An arginine on one of the target's helices stands out at this binding site, offering both a positive charge and a long stem to pack against. Around it lie other helical residues and a pair of strands joined by an acidic loop. The target is an ArsR family transcriptional regulator, possibly a single domain of it, and the binder is an 83-residue minibinder that meets it mainly through helices 1 and 3.

Target sequence: MAIKDRLNAIETIEAISNAPEVKKYVEAHLKTKDAKKIMRECETPRTRSHLQAHFNFNSGPALDYHLKPLREADLLRQKIEEDGTILFEWSNLFRRLPKSIIKTILLDGK

Starting binder sequence: SLPPKEKAMLIDEALEYGFTILKYVIKHPDKDPDDLKYKLRKAKAILNRIAKELENDDNPHIKDGVEQLKEHADVVEEVEKEL

A model of the two together, with the target as the first chain:
């Protein structure tokens, strides 16, 4: 087993071992329907313009009001591309959660 | 001229600063209105200056960022008027 495969296996085991505590943390920071909807939309990397239009926010600061807490909690991350694109996507913390837990957390935002 | 990524970073830093000032003003309604207005005017000036520096860039991602800067500056101005 290559070193990369062993590191991936260790990270998977640690994520499973800590899932209840991480689930509680994530739930504490994903209370509102808007936060959950943003997380669902950002499974695919999204621009500010996409998110603002998709959720029909009145202004960029209105969008930022919703994005900032998610970024501060390390649920979303920002990525700036070489071509000047600014994207928002799931953090490593959130992406490594088991898919069943992600579905449970985001389902209540219907 | 700067690479597109560095222009986007400058845009992002300005947007972050503007939002930080807006959040501060909203969270401190008991502060001296003249001090709050000064912070808002400074934030507006920075947002508009960077938007002006980049307004002729043909890159669509930078153009989108400039529009965001202008929109943030407009909100900063609206909040100042409410003080």
């Amino acid at each position: 087993m290559a070193i990369k495969d062993r590191l991936n296996a260790i990270e998977t085991i640690e994520a499973i071992s800590n899932a209840p505590e991480v689930k509680k943390y994530v739930e504490a920071h994903l209370k509102t329907k808007d936060a959950k909807k943003i997380m669902r939309e950002c499974e695919t990397p999204r621009t500010r313009s996409h998110l603002q239009a998709h959720f029909n926010f009145n202004s960029g600061p209105a969008l930022d009001y919703h994005l900032k807490p998610l970024r501060e909690a390390d649920l979303l991350r920002q990525k700036i591309e070489e071509d000047g694109t600014i994207l928002f996507e799931w953090s490593n913390l959130f992406r490594r959660l088991p898919k069943s837990i992600i579905k449970t957390i985001l389902l209540d935002g219907k | 001229s700067l690479p597109p990524k560095e222009k986007a970073m400058l845009i992002d830093e300005a947007l972050e600063y503007g939002f930080t000032i807006l959040k501060y003003v909203i969270k401190h309604p008991d502060k001296d209105p003249d001090d709050l207005k000064y912070k808002l005017r400074k934030a507006k000036a920075i947002l508009n200056r960077i938007a002006k520096e980049l307004e002729n860039d043909d890159n669509p991602h930078i153009k989108d960022g400039v529009e965001q800067l202008k929109e943030h500056a407009d909100v900063v101005e609206e909040v100042e008027k409410e003080l």

Every structure and binding outcome here comes from computational prediction, not measurement. Mutations are always in the binder, and each variant is compared with the working design, the best one so far.

## Variant 1

Problem: What does Ile26Arg/Glu71Asp, in helices 1 and 3, do to the starting design?

Solution: The variant is expected to be a stronger binder and becomes the working design. Ile26 has no steady contact, whereas the longer Arg26 reaches the target's Tyr65. Asp71, though shorter than glutamate, still hydrogen-bonds to the target's Gln52 and Gly60 backbone and rests on Ser59. The binder's Asp12 also gains contact with target Ile80. Either mutation could be responsible.

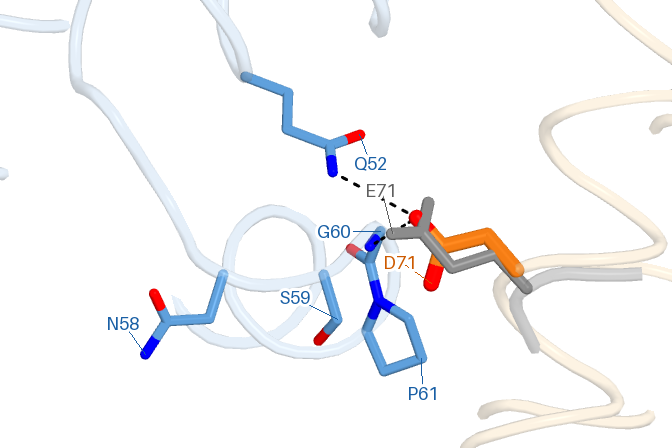
Glu71Asp near target Gln52, Ser59 and Gly60, with the old side chain gray, the new one orange and the target's residues blue. Here and below, any dashes link polar atoms that lie close in one sampled model; some don't hold up in repeat predictions, and the text doesn't count them.

## Variant 2

Problem: How does Asp71Leu/His72Val, at neighboring positions in helix 3, compare?

Solution: It is expected to reduce affinity sharply and is set aside. Besides the bonds made by Asp71, the working design has His72 lying against the target's Gly60 and Pro61 and hydrogen-bonding to its Asp64. Neither new side chain can form hydrogen bonds, a plausible cause, although no reliable bound structure emerges.

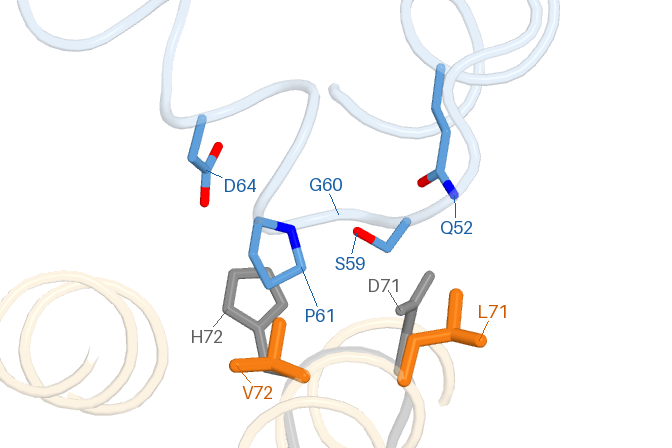
Asp71Leu/His72Val overlaid on the earlier pose, near target Gln52, Gly60 and Asp64.

## Variant 3

Problem: What follows from Lys23Met in helix 1?

Solution: This mutation is expected to enhance affinity, and it joins the working design. Lys23 only grazes the target's Lys68 and Glu72, while Met23 settles against Tyr65. A flexible, uncharged side chain probably suits that aromatic ring better, and it removes a positive charge from near the target's lysine.

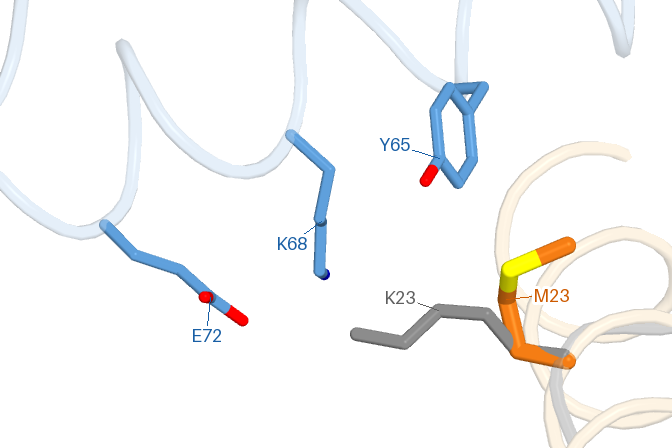
Lys23Met beside target Tyr65, Lys68 and Glu72.

## Variant 4

Problem: Does shortening an acid in helix 1, Glu16Asp, matter?

Solution: Affinity is expected to stay about the same, so Glu16 remains. Glutamate forms a salt bridge with the target's Arg71, and aspartate pairs with its Lys68 instead. The exchange of one basic partner for another appears to be even.

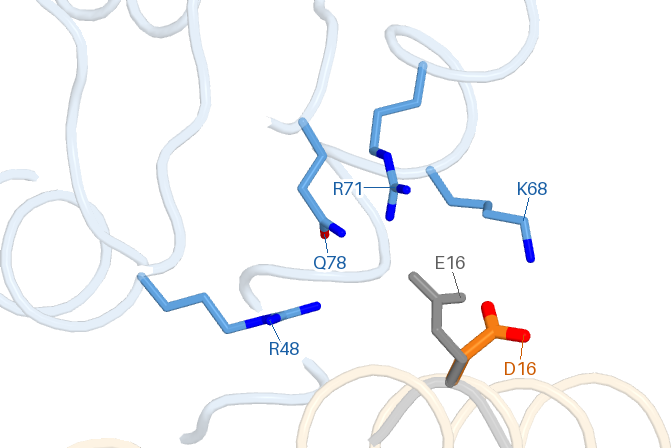
Glu16Asp among target Arg48, Lys68 and Arg71.

## Variant 5

Problem: What is the effect of Lys5Arg/Leu15Arg/Leu22Val, spread along helix 1?

Solution: A much weaker binder is expected, and the working design stands. Leu15 lies against the target's Arg48. Arg15 does too, and pairs with target Asp64, but it brings positive charge close to target Arg48 and Arg71. The shorter Val22 loses leucine's contact with target Pro61. Arg5 keeps the salt bridge to target Glu82 but loses the backbone bond to it and the contact with Ile80.

The binder shifts, and its Asp12 and Arg26 lose contacts as well. Repulsion and lost packing may both contribute.

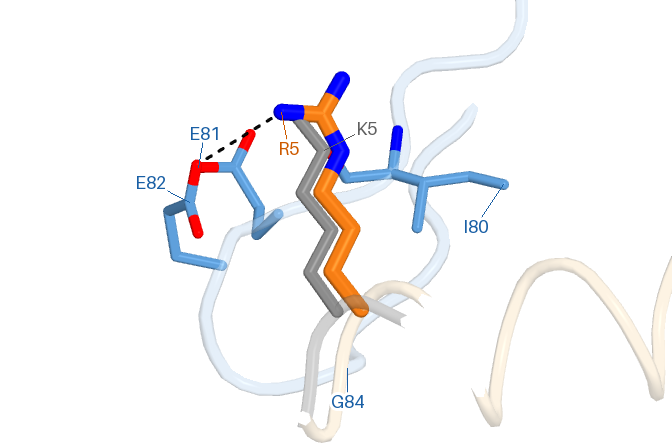
Lys5Arg beside target Ile80, Glu81 and Glu82.

## Variant 6

Problem: What happens with Asp12Ala/Glu16Asp in helix 1, together with Gly65Asn in helix 3?

Solution: The combination is expected to enhance affinity, and all three mutations are carried forward. Asp12 pairs with the target's Arg48, hydrogen-bonds to Gln78 and touches Ile80, whereas Ala12 merely brushes the strands. Asp16 now bridges to target Arg48 as well as Arg71, apparently taking over part of Asp12's role. Where glycine has no steady contact, Asn65 hydrogen-bonds to the target's Gly84 backbone and leans on Ile86.

Since Glu16Asp alone makes little difference, the gain probably needs at least one of the other mutations.

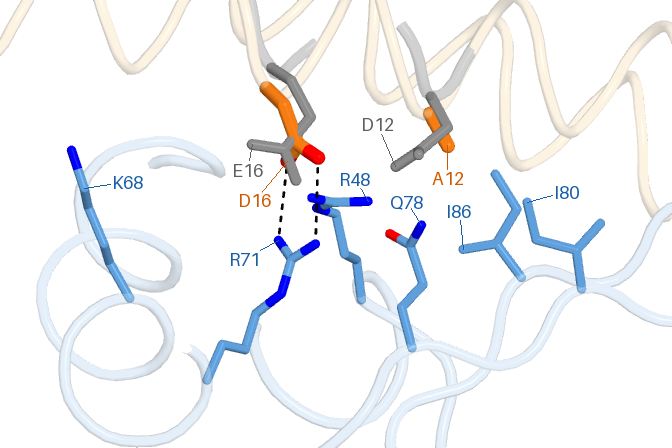
Asp12Ala/Glu16Asp near target Arg48, Arg71, Gln78 and Ile80.

## Variant 7

Problem: How does Ala8Glu/Leu15Ile/Asp71Ser, involving both helices, fare?

Solution: It is expected to be a far weaker binder and is not kept. The complex is too uncertain to read, so only the old contacts offer clues. Ala8 fits against the target's Gly84 and Ile86, where glutamate may lack room. Isoleucine changes the shape presented to target Arg48, and serine may be too short to reproduce Asp71's hydrogen bonds.

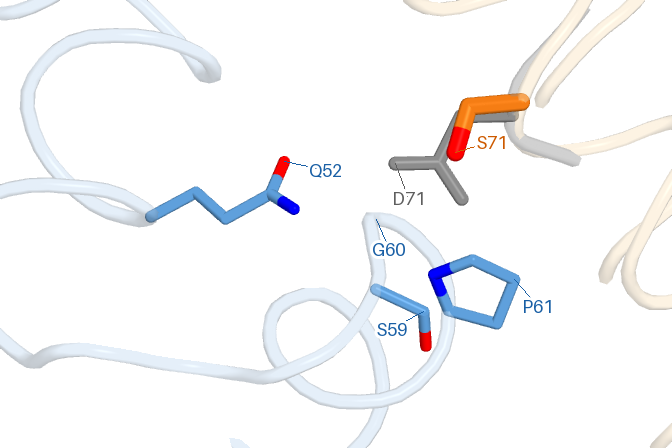
Asp71Ser overlaid on the earlier pose, near target Gln52, Ser59 and Gly60.

## Variant 8

Problem: What comes of Ala8Val/Phe19Tyr/Met23Lys, all in helix 1?

Solution: Affinity is expected to fall steeply, so the mutations are dropped. No dependable pose is found. Phe19 normally nestles among the target's Pro61, Asp64, Tyr65 and Lys68, where an added hydroxyl might fit poorly. Valine adds bulk at position 8, and Lys23 undoes the favorable change of variant 3. Their shares of the loss cannot be separated.

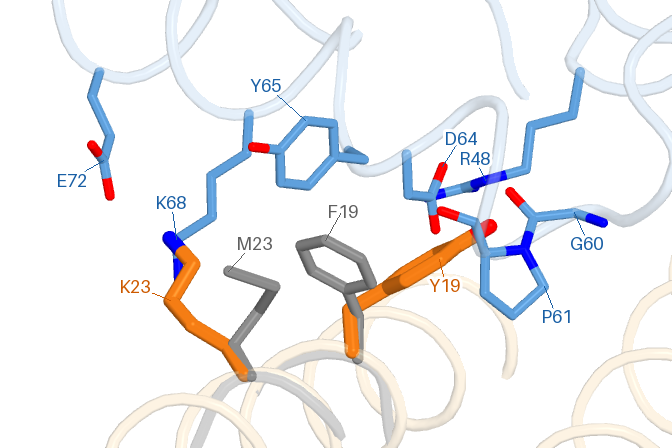
Phe19Tyr/Met23Lys overlaid on the earlier pose, near target Pro61, Asp64, Tyr65 and Lys68.

## Variant 9

Problem: What does Lys5Tyr, near the start of helix 1, change?

Solution: The variant is expected to bind about as well, and Lys5 stays. Tyrosine gives up the salt bridge to the target's Glu82 and the contact with Glu81. It still lies against Ile80 and Glu82, and its backbone hydrogen-bonds to that of Glu82. A positive charge therefore seems optional here.

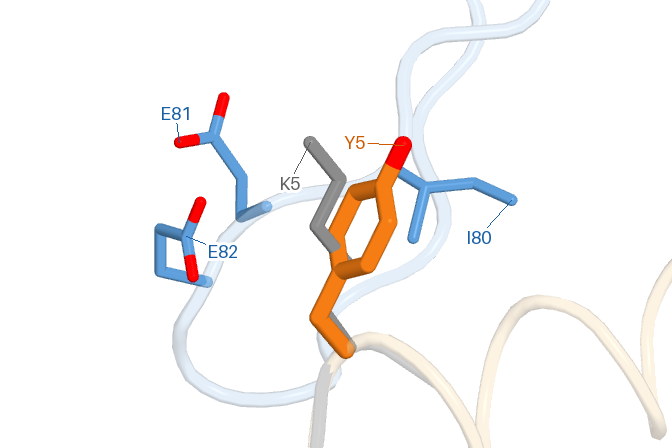
Lys5Tyr beside target Ile80, Glu81 and Glu82.

## Variant 10

Problem: How does helix 1 respond to Pro4Leu/Ala12Ile?

Solution: The pair is expected to reduce affinity greatly and is discarded. Leu4 touches the target's Asp83 just as proline does. Ile12 packs against target Gln78, Ile80 and Ile86, which alanine only skims, and the binder's Ala8 gains Ile80. However, Ala8 loses target Gly84, Lys5 loses Glu81, and Asp16 loses its bridge to Arg48. Bulk at position 12 may disturb how the helix sits, though Leu4 cannot be excluded.

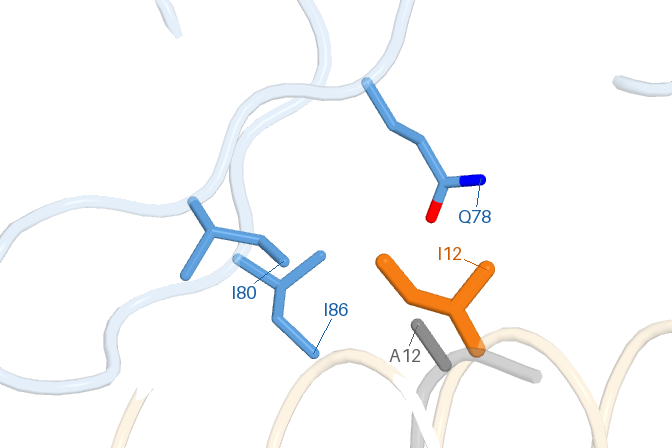
Ala12Ile facing target Gln78, Ile80 and Ile86.

## Variant 11

Problem: What does Pro4Tyr do by itself?

Solution: Little change in affinity is expected, and Pro4 is retained. Both residues rest on Asp83 in the target's loop. This position evidently has room for a large ring, which turns suspicion in variant 10 further toward Ile12.

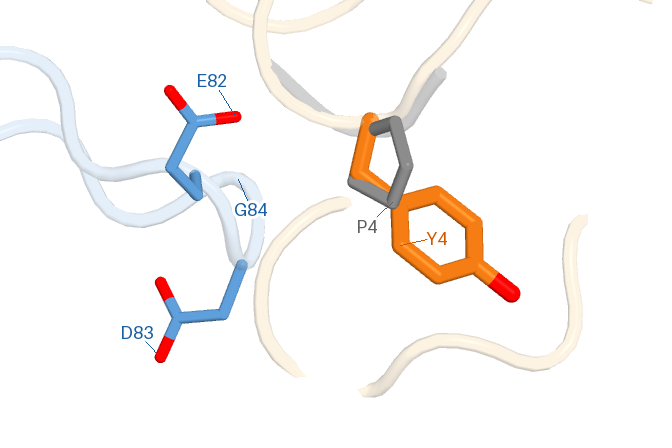
Pro4Tyr near target Glu82, Asp83 and Gly84.

## Variant 12

Problem: What results from Met9Glu/Arg26Phe, far apart on helix 1?

Solution: A binder of similar strength is expected, leaving the working design unchanged. Glu9 touches the target's Ile80 as methionine does, presumably through its nonpolar stem. Phe26 loses arginine's contact with target Tyr65. Unless the mutations offset each other, that contact matters little now that Met23 lies on the same ring.

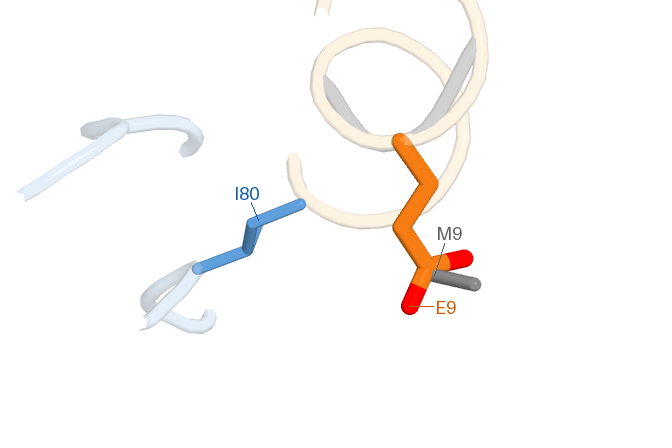
Met9Glu beside target Ile80.

## Variant 13

Problem: What is the outcome of Arg26Glu in helix 1 with Asn65Tyr/Asp71Glu in helix 3?

Solution: This variant is expected to be a much weaker binder and is not adopted. The binder's Tyr65 keeps asparagine's contacts and adds a hydrogen bond to the target's Ile86 backbone, and its Gln68 gains one to Arg48. But Glu26 leaves the target's Tyr65, and Glu71 loses the bonds to target Gln52 and Gly60. The binder's Asp16, Phe19 and His61 also lose interactions.

Glu71 makes those very bonds in the starting design, so its length alone is an unlikely explanation. The bulky new tyrosine may be displacing helix 3.

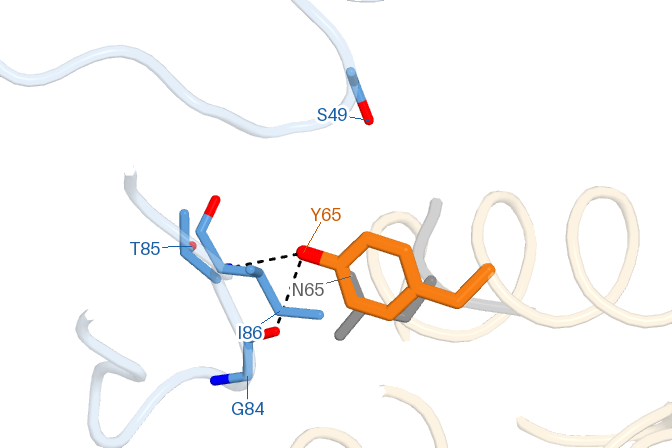
Asn65Tyr near target Ser49, Gly84, Thr85 and Ile86.

## Variant 14

Problem: What happens when Ala12Gly/Phe19Ile makes two helix 1 residues smaller?

Solution: Affinity is expected to be roughly unchanged, and neither mutation is taken up. Gly12 only grazes the target's Ile86. Ile19 loses target Pro61 but keeps Asp64, Tyr65 and Lys68. The binder's Leu22 and Met23 gain packing nearby, perhaps compensating as its Asp16 loses Arg48 and its Asp71 loses the bond to Gln52. Position 19 apparently need not be aromatic.

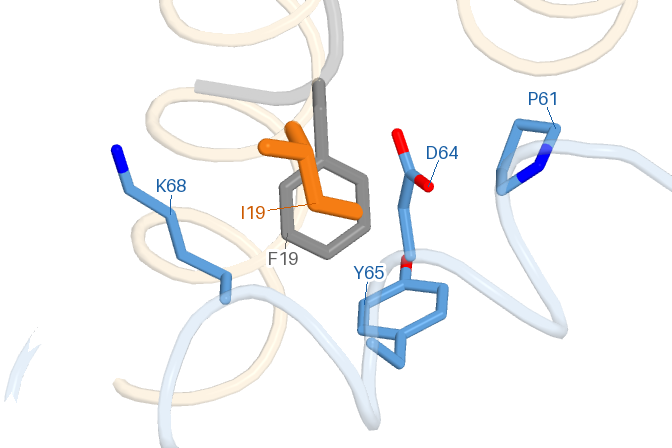
Phe19Ile among target Pro61, Asp64, Tyr65 and Lys68.

## Variant 15

Problem: How does Ala8Arg/Phe19Tyr, both in helix 1, compare?

Solution: It is expected to reduce affinity severely, so the working design holds. No trustworthy pose is obtained. Arginine may be too large for alanine's place against the target's Gly84 and Ile86. Every variant that enlarges position 8 fares badly, but each carries other mutations, and Phe19Tyr is shared with variant 8.

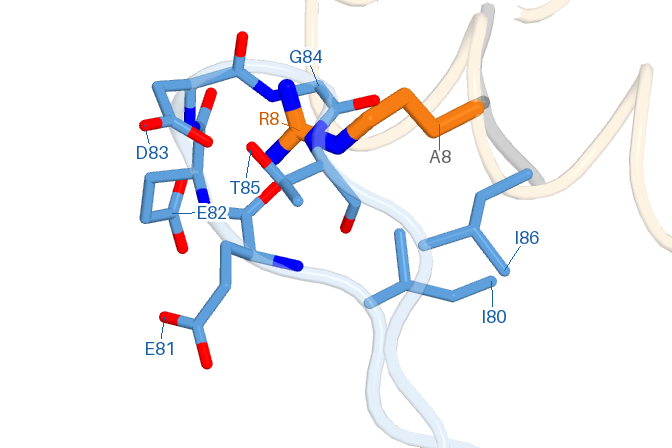
Ala8Arg overlaid on the earlier pose, near target Ile80, Gly84 and Ile86.

## Variant 16

Problem: What does Ala12Leu/Gln68Met, in helices 1 and 3, do?

Solution: A far weaker binder is expected, and the variant is set aside. Leu12 presses on the target's Gln78, Ile80 and Ile86, while the binder's Asp16 trades target Arg48 and Arg71 for Lys68, and Lys5 loses Glu81. Gln68 packs against target Arg48 and hydrogen-bonds to Gln52, whereas Met68 makes only glancing contact. The echo of variant 10 suggests crowding at position 12, though the lost glutamine may matter too.

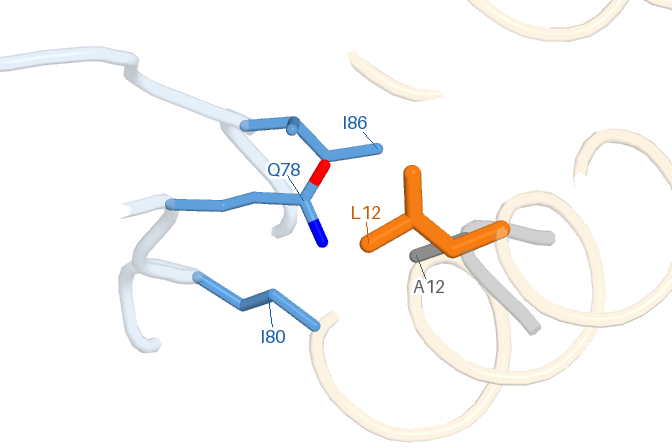
Ala12Leu facing target Gln78, Ile80 and Ile86.

## What the target asks of a binder

The best design overall is variant 6, carrying Asp12Ala/Glu16Asp/Lys23Met/Ile26Arg/Gly65Asn/Glu71Asp. It is expected to be a much stronger binder than the start, and its interface is predicted with confidence.

Final binder sequence: SLPPKEKAMLIAEALDYGFTILMYVRKHPDKDPDDLKYKLRKAKAILNRIAKELENDDNPHIKDNVEQLKDHADVVEEVEKEL

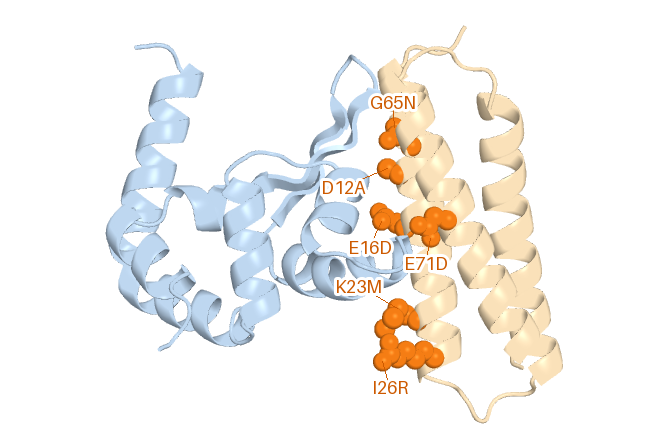
The final complex, with the target pale blue, the binder pale orange and side chains that differ from the start as orange spheres.

On helix 1, the predictions favor small residues at positions 8 and 12, facing the target's strands, and an acid at 16 for its Arg48 and Arg71. Nonpolar side chains cover the target's helices: Leu15 on Arg48, phenylalanine or isoleucine at 19 beside Tyr65, Leu22 on Pro61, and Met23 on Tyr65. Met23 is the only gain traced to a single mutation. Positions 4, 5, 9 and 26 tolerate the occasional substitution.

On helix 3, they favor hydrogen-bonding side chains: Asn65 for the target's Gly84 backbone, Gln68 and Asp71 for its Gln52, and His72 for its Asp64. The binder's His61 and Asp64 also bond to the target, though neither is varied.

The predictions argue against bulk at binder positions 8, 12 and 65, positive charge at 15, tyrosine at 19, and nonpolar replacements at 68, 71 and 72. These cautions all come from combined mutations, so each remains an inference.